Researcher: The target is a two-component transcriptional regulator from Acetobacteraceae, possibly a single domain of it.

Target sequence: MRILLVEDEFLIRLTLAEALTDAGYDVLEAESGDQALGVLEQDPSIRVLLTDIQLPGQLNGLALASKARATRPALPVIYMTGRPDTMADTTQGNLDAFIAKPYLPSQVAATVRRLTEE

Starting minibinder: SRLRERLREMRDEMPEEFSSIEDARRHFEDSIERILEVFEPNGGPADELEERLEEADDPDEYLDVIEELVLRFFDLFGSDDRRRRRRRRRRR

Folding the sequences together gives this model.
């Protein structure tokens, strides 16, 4: 299963990518919302978007997810956020998940597993 | 470990970022701060590693400390993975 991980901080992105790879996922990485959109356009096999909400540039994680869902309305999205309670009121459904900062790396892997298991 | 291999590959692909201790510090400063913020509430060794990062004299020493920082961060992430590995070993 292929996951797109969007995280602007290199060491965080490296560590999450390796942890998800060890859990058996195929991980693509992006460091910005704009880069992430390019990857999504080129790879229709991506099954999950895992993104920080705060990203550099014009496209934060919420805007990224909205644009990705314009062509992939059923794409599961996991948001990493400092304000998870606020996000629970603004986005809903079985396709969204939120991970509070500061997070344990194990929470990320568990959340991916929950959203991608049938 | 593949983390060690990836860090060495990164160093080879970014020789300018590791040409001096100042360049290495500048490159990793933000990532280190975020990892240390995770360590504090979760019992990680934030003070020890921060001191060693400040004391590093050259890029190779700094990278050795970065490797340990990443492995300790991975340990927090991998607690579920360690449980899965133990269950697989028992089934063998």
């Amino acid at each position: 299963m292929r996951i797109l991980l969007v995280e602007d901080e290199f060491l965080i992105r490296l560590t999450l990518a390796e942890a998800l790879t060890d859990a058996g996922y195929d991980v693509l990485e992006a460091e910005s919302g704009d880069q992430a959109l390019g990857v999504l356009e080129q790879d229709p096999s991506i099954r999950v978007l895992l993104t920080d909400i705060q990203l550099p540039g014009q496209l934060n994680g919420l805007a990224l997810a909205s644009k990705a869902r314009a062509t992939r309305p059923a794409l599961p999205v996991i948001y990493m956020t400092g304000r998870p309670d606020t996000m629970a009121d603004t986005t809903q459904g079985n396709l969204d998940a939120f991970i509070a900062k500061p997070y344990l790396p194990s929470q990320v892997a568990a959340t991916v597993r929950r959203l991608t298991e049938e | 470990s593949r983390l060690r291999e990836r860090l060495r590959e990164m160093r080879d692909e970014m020789p300018e970022e590791f040409s001096s201790i100042e360049d290495a510090r500048r490159h990793f400063e933000d990532s280190i701060e975020r990892i240390l913020e995770v360590f504090e509430p979760n019992g990680g060794p934030a003070d020890e590693l921060e001191e060693r990062l400040e004391e590093a004299d050259d890029p190779d020493e700094y990278l050795d400390v970065i490797e340990e920082l990443v492995l300790r961060f991975f340990d927090l992430f991998g607690s579920d993975d360690r449980r899965r590995r133990r269950r697989r070993r028992r089934r063998r």

What is the site like?

Modeller: Target F10, L11, I12, L14 and T15 form a largely nonpolar helical patch, flanked by acidic residues and the K101 to S106 stretch. Structures and outcomes here are computed, with binding changes reflecting how a prediction rates each interface.

Researcher: What about R2E with M10A? Binder R2 forms salt bridges with target E18 and D22, and M10 rests against target F10.

Modeller: The pair is predicted to impair binding, and no reliable pose emerges. Glutamate may repel the acidic neighbours, while alanine offers F10 less surface.

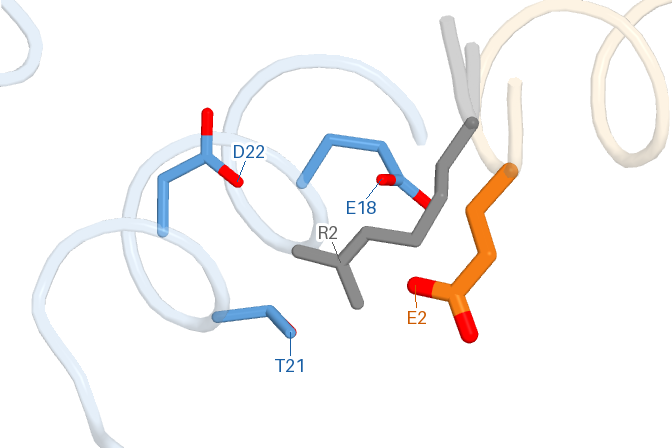
R2E near target E18, T21 and D22, with the old side chain gray, the new one orange and target residues blue. These views use one predicted model apiece and draw its polar contacts as dashes; the text follows the consensus of the predictions, so the two can differ.

Researcher: And L3K, S31Y and F74L? L3 touches target L14 and E18, S31 hydrogen-bonds to E9 beside L11, and F74 covers T15, E18 and A19.

Modeller: This variant is predicted to bind worse, with its placement uncertain. Tyrosine may crowd E9 and L11, though any of the changes could be responsible.

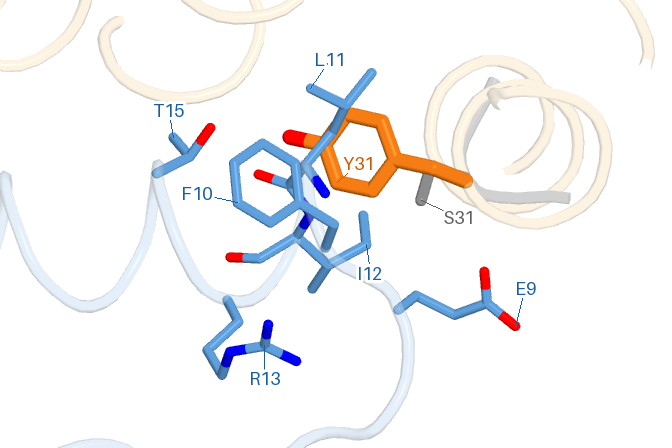
S31Y, overlaid on the earlier pose, near target E9 and L11.

Researcher: Suppose R2M replaces that salt-bridging arginine, while D30S removes a negative charge near target E9?

Modeller: Together they are predicted to be harmless, and the start remains the running best. M2 only grazes target E18, but S30 hydrogen-bonds to E9, binder R34 pairs with E9, and F77 gains a backbone hydrogen bond with target S106. These may offset the lost salt bridges.

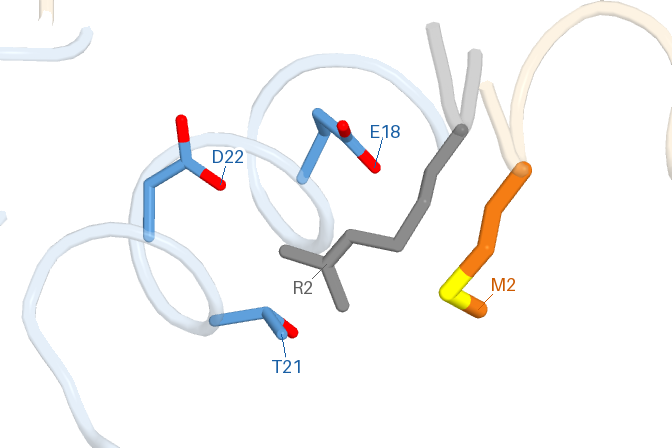
R2M near target E18 and D22.

Researcher: How about R2N with F28I? R2 pairs with target E18 and D22, and F28 lies against L11.

Modeller: That is a predicted loss, without a dependable pose. Since position 2 can give up its charge, losing the ring at 28 is a plausible cause.

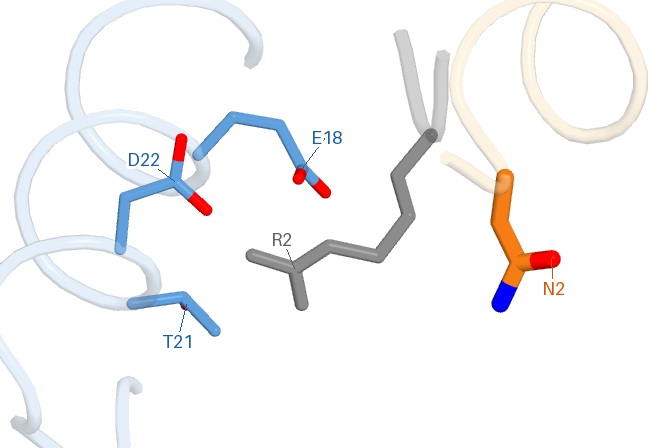
R2N, overlaid on the earlier pose, near target E18 and D22.

Researcher: E37 brushes target P102, and V70 contacts L11. What do E37D and V70E do?

Modeller: They are predicted to be harmful, leaving the binding mode unresolved. Burying a carboxylate against leucine would probably be costly.

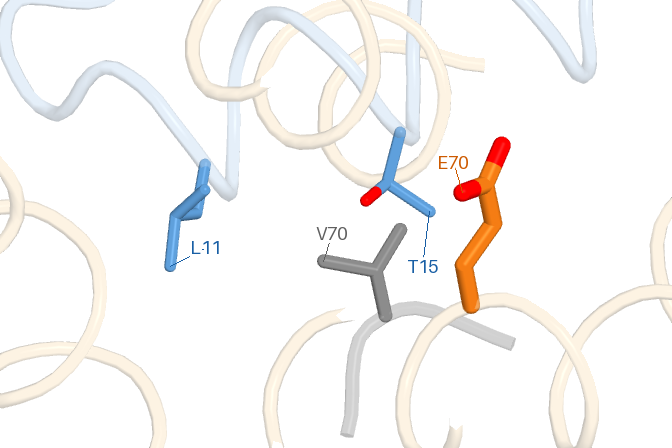
V70E, overlaid on the earlier pose, near target L11 and T15.

Researcher: What of S31N and L76F? S31 hydrogen-bonds to target E9, and L76 skims L104.

Modeller: The variant is predicted to bind worse and has no trustworthy pose. Both side chains grow, so crowding is possible.

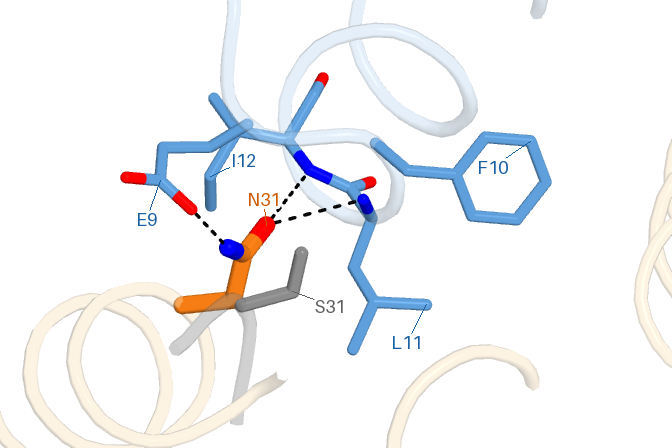
S31N near target E9 and L11.

Researcher: Consider R34Y, L69Y and L76Y. R34 forms salt bridges with target E7 and D52, touches E9 and I12, and sits near the like-charged K101. L69 has no lasting contact, and L76 only skims L104.

Modeller: Predicted binding is about unchanged, so these are not kept. Y34 meets target I12 and Y103, hydrogen-bonding to the latter's backbone, while the other tyrosines make no stable contact. The ring may compensate for losing the salt bridges, binder S31's backbone bond with E9 and I35's contact with I12.

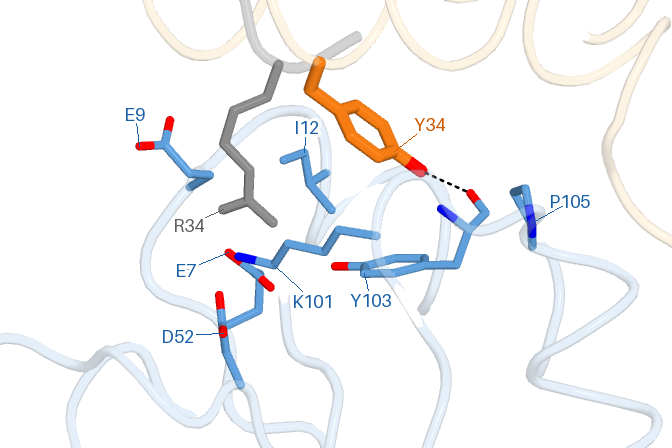
R34Y near target E7, I12, D52 and Y103.

Researcher: And R34E with F74H? That reverses the charge facing target E7 and D52, and alters the ring covering T15, E18 and A19.

Modeller: This is predicted to be harmless, and the running best stands. E34 still touches target I12 and pairs with K101, perhaps balancing repulsion from E7 and D52. H74 keeps E18 and A19 and hydrogen-bonds to D22, so a polar ring seems acceptable there.

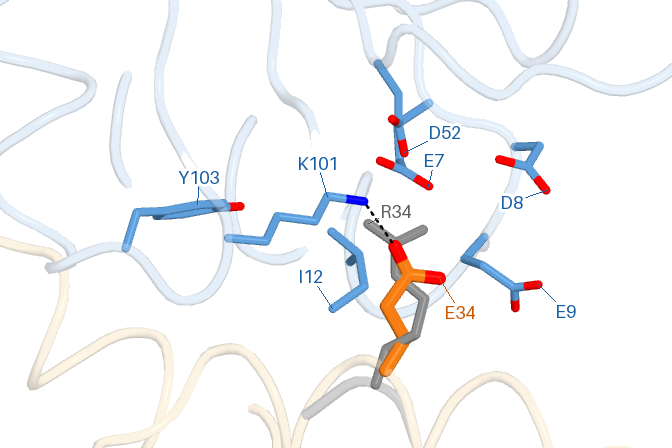
R34E near target E7, D52 and K101.

Researcher: What about R2Y, removing the salt bridges to target E18 and D22, with D80Q in a loop that makes no regular contact?

Modeller: They are predicted to impair binding, with no convincing pose. The contacts don't explain why, as methionine also removes those bridges.

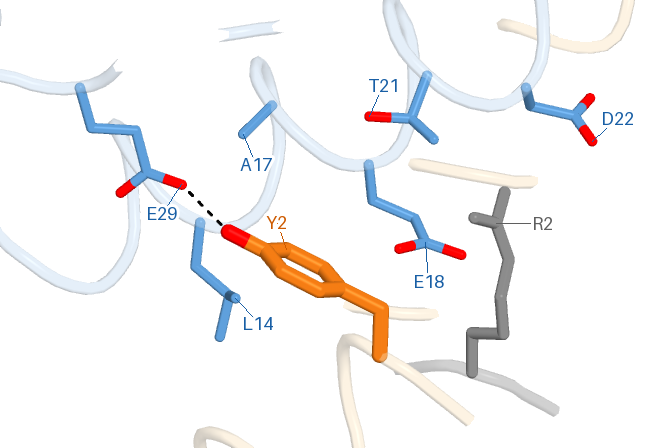
R2Y near target E18 and D22.

Researcher: L7 touches target L14, and F73 spans I12, T15 and P105. How do L7I and F73L fare?

Modeller: There is no clear predicted gain or loss, so neither is kept. I7 leaves L14, L73 keeps I12 and T15, and the pose shifts. Binder S31 loses contact with L11, but E37 reaches target K101, L76 meets P102 and F77 meets T15, which may compensate.

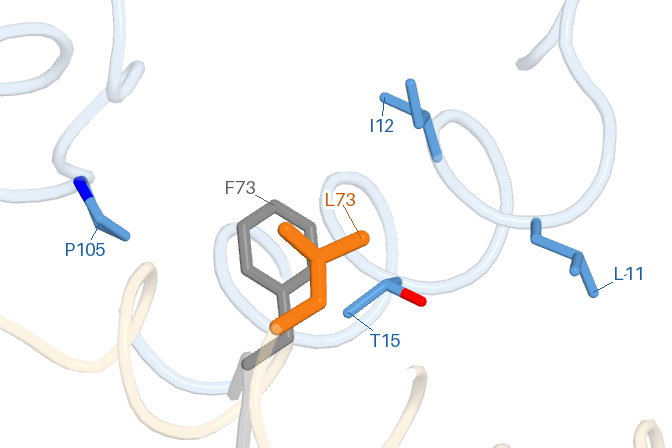
F73L near target I12, T15 and P105.

Researcher: And F28I, S31H and N42M? F28 and S31 flank target L11, S31 also bonds to E9, and N42 grazes L104.

Modeller: The combination is predicted to be harmful, and its pose is unreliable. It again removes the ring at 28 and enlarges 31, either of which might disturb the fit around L11.

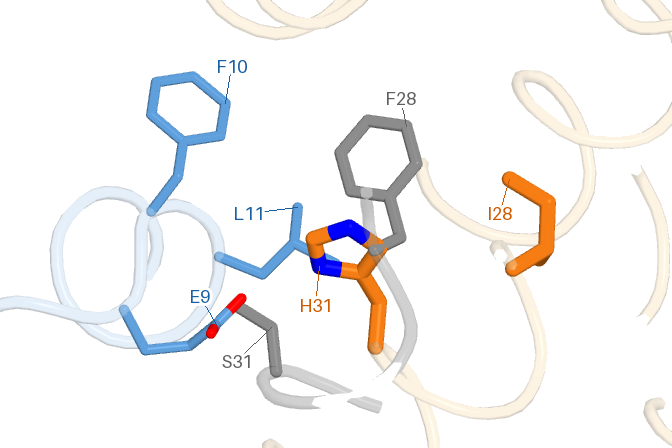
S31H and F28I near target E9, F10 and L11.

Researcher: I32 lightly touches target L11, and F77 rests on P105. What about I32L with F77L?

Modeller: This variant is predicted to bind worse, with no settled placement. Leucine may cover proline less well than a flat ring does.

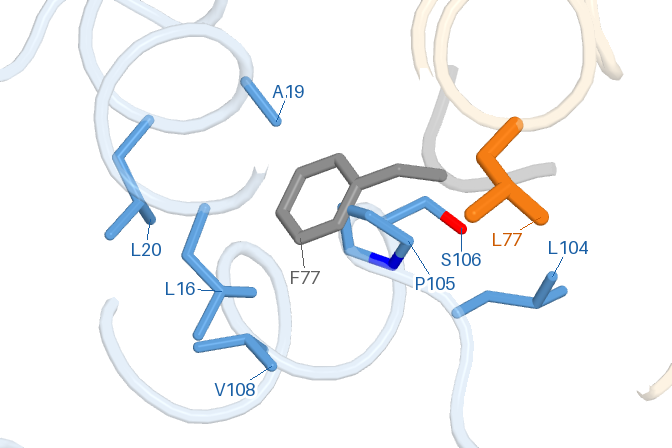
F77L near target L104, P105 and S106.

Researcher: What if F28V and F77W replace the rings against target L11 and P105?

Modeller: The result is a predicted loss, again without a credible pose. Valine may leave a gap, or tryptophan may be too large.

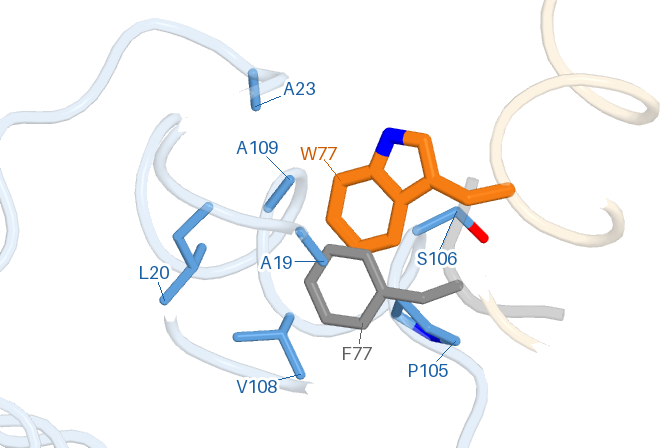
F77W near target A19, P105 and S106.

Researcher: How about S31A and P41F? S31 hydrogen-bonds to target E9 and touches L11, while P41 has no persistent contact.

Modeller: They are predicted to improve binding, and this becomes the running best. A31 nestles against E9 and L11, while F41 and binder E37 both meet target P102. The serine hydroxyl appears dispensable, and the ring adds nonpolar contact, though neither change is isolated.

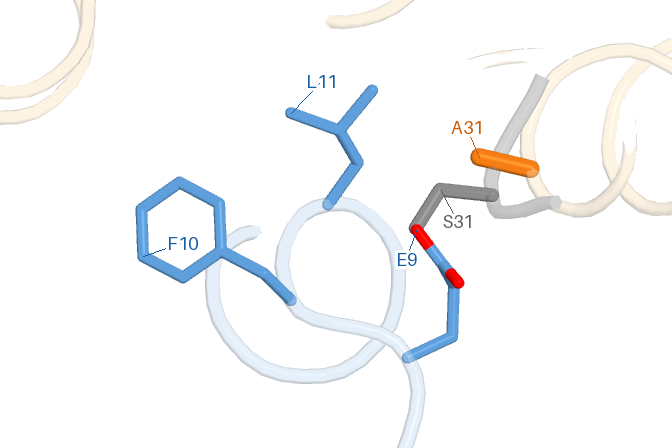
S31A near target E9, F10 and L11.

Researcher: On that running best, what do M10L and D30F do? M10 touches target F10, and D30 now just brushes E9.

Modeller: They are predicted to be harmful. L10 still meets target F10, and F30 only brushes E9, so the contacts offer no explanation.

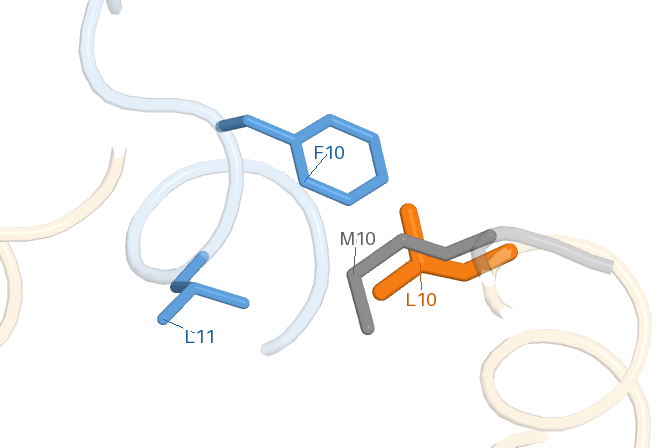
M10L near target F10 and L11.

Researcher: And F28L with L76M? F28 contacts target L11, and L76 now lies against P105.

Modeller: That is a large predicted loss, with no reliable pose. Each aliphatic replacement of F28 accompanies a loss, suggesting its ring matters, although it never changes alone.

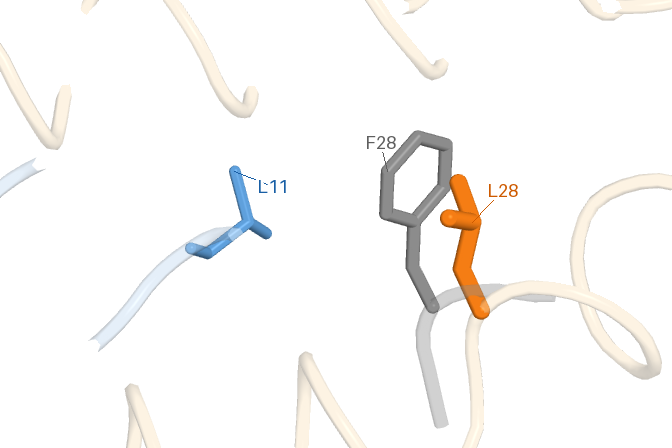
F28L near target L11.

Researcher: What about R2K, R6I and V70F? R2 pairs with target E18, R6 touches L14 and pairs with E29, and V70 meets L11.

Modeller: The variant is predicted to bind far worse, and its placement is uncertain. Isoleucine cannot form the E29 salt bridge, and phenylalanine may overfill the space beside L11.

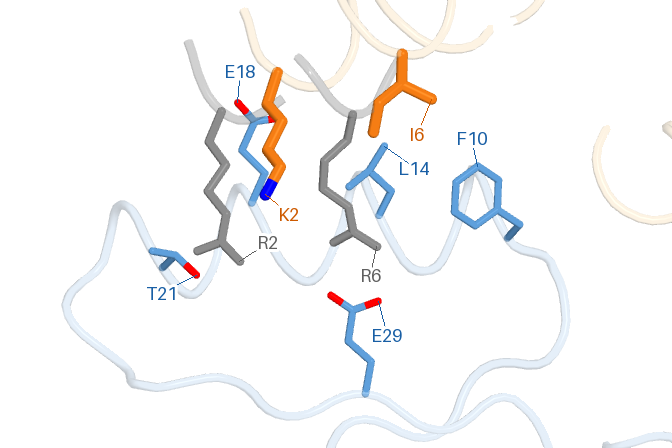
R6I and R2K near target L14, E18 and E29.

Researcher: And R2M, D47S and F73Y? R2 pairs with target E18, D47 has no lasting contact, and F73 touches I12 and T15.

Modeller: This is a large predicted gain and the new running best. Y73 lies against target T15 and P105, M2 grazes E18, and S47 makes no stable contact. Binder S1 and L3 gain hydrogen bonds with E18, while R6 nears the like-charged target R13 and F77 leaves L16, A19 and P105. Tyrosine may seat the helix better, or removing arginine may free E18, but the credit cannot be divided.

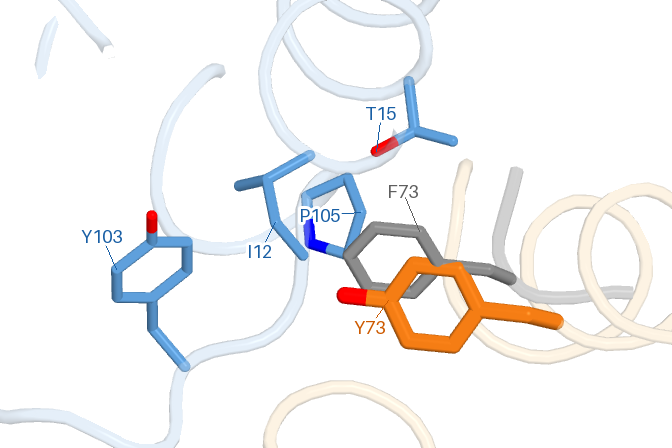
F73Y near target I12, T15, Y103 and P105.

Researcher: Which design is best overall?

Modeller: That one, carrying R2M, S31A, P41F, D47S and F73Y. It is predicted to bind far better than the start, with a confidently modelled interface.

Final sequence: SMLRERLREMRDEMPEEFSSIEDARRHFEDAIERILEVFEFNGGPASELEERLEEADDPDEYLDVIEELVLRYFDLFGSDDRRRRRRRRRRR

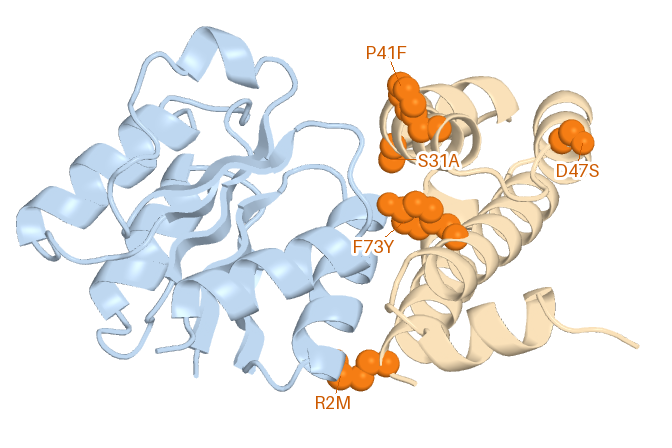
The final complex, with the target pale blue, the binder pale orange and side chains differing from the start as orange spheres.

Researcher: So what does this target want from a binder?

Modeller: The predictions favor nonpolar cover for its helical patch. Binder F28, a small A31, I66 and V70 surround target L11, I35 meets I12, L3 and L7 cover L14, and M10 meets F10. Rings at 41, 73, 74 and 77 reach target P102, P105, T15 and L104.

At the edges, binder R6 pairs with target E29, and the binder's first residues hydrogen-bond to E18. Position 34 tolerates arginine, tyrosine or glutamate, each touching I12, and position 2 needs no charge.

Because changes come in groups, the cautions are tentative: the predictions disfavor losing the ring at 28, enlarging 31, putting charge or bulk at 70, and replacing F77 with leucine or tryptophan.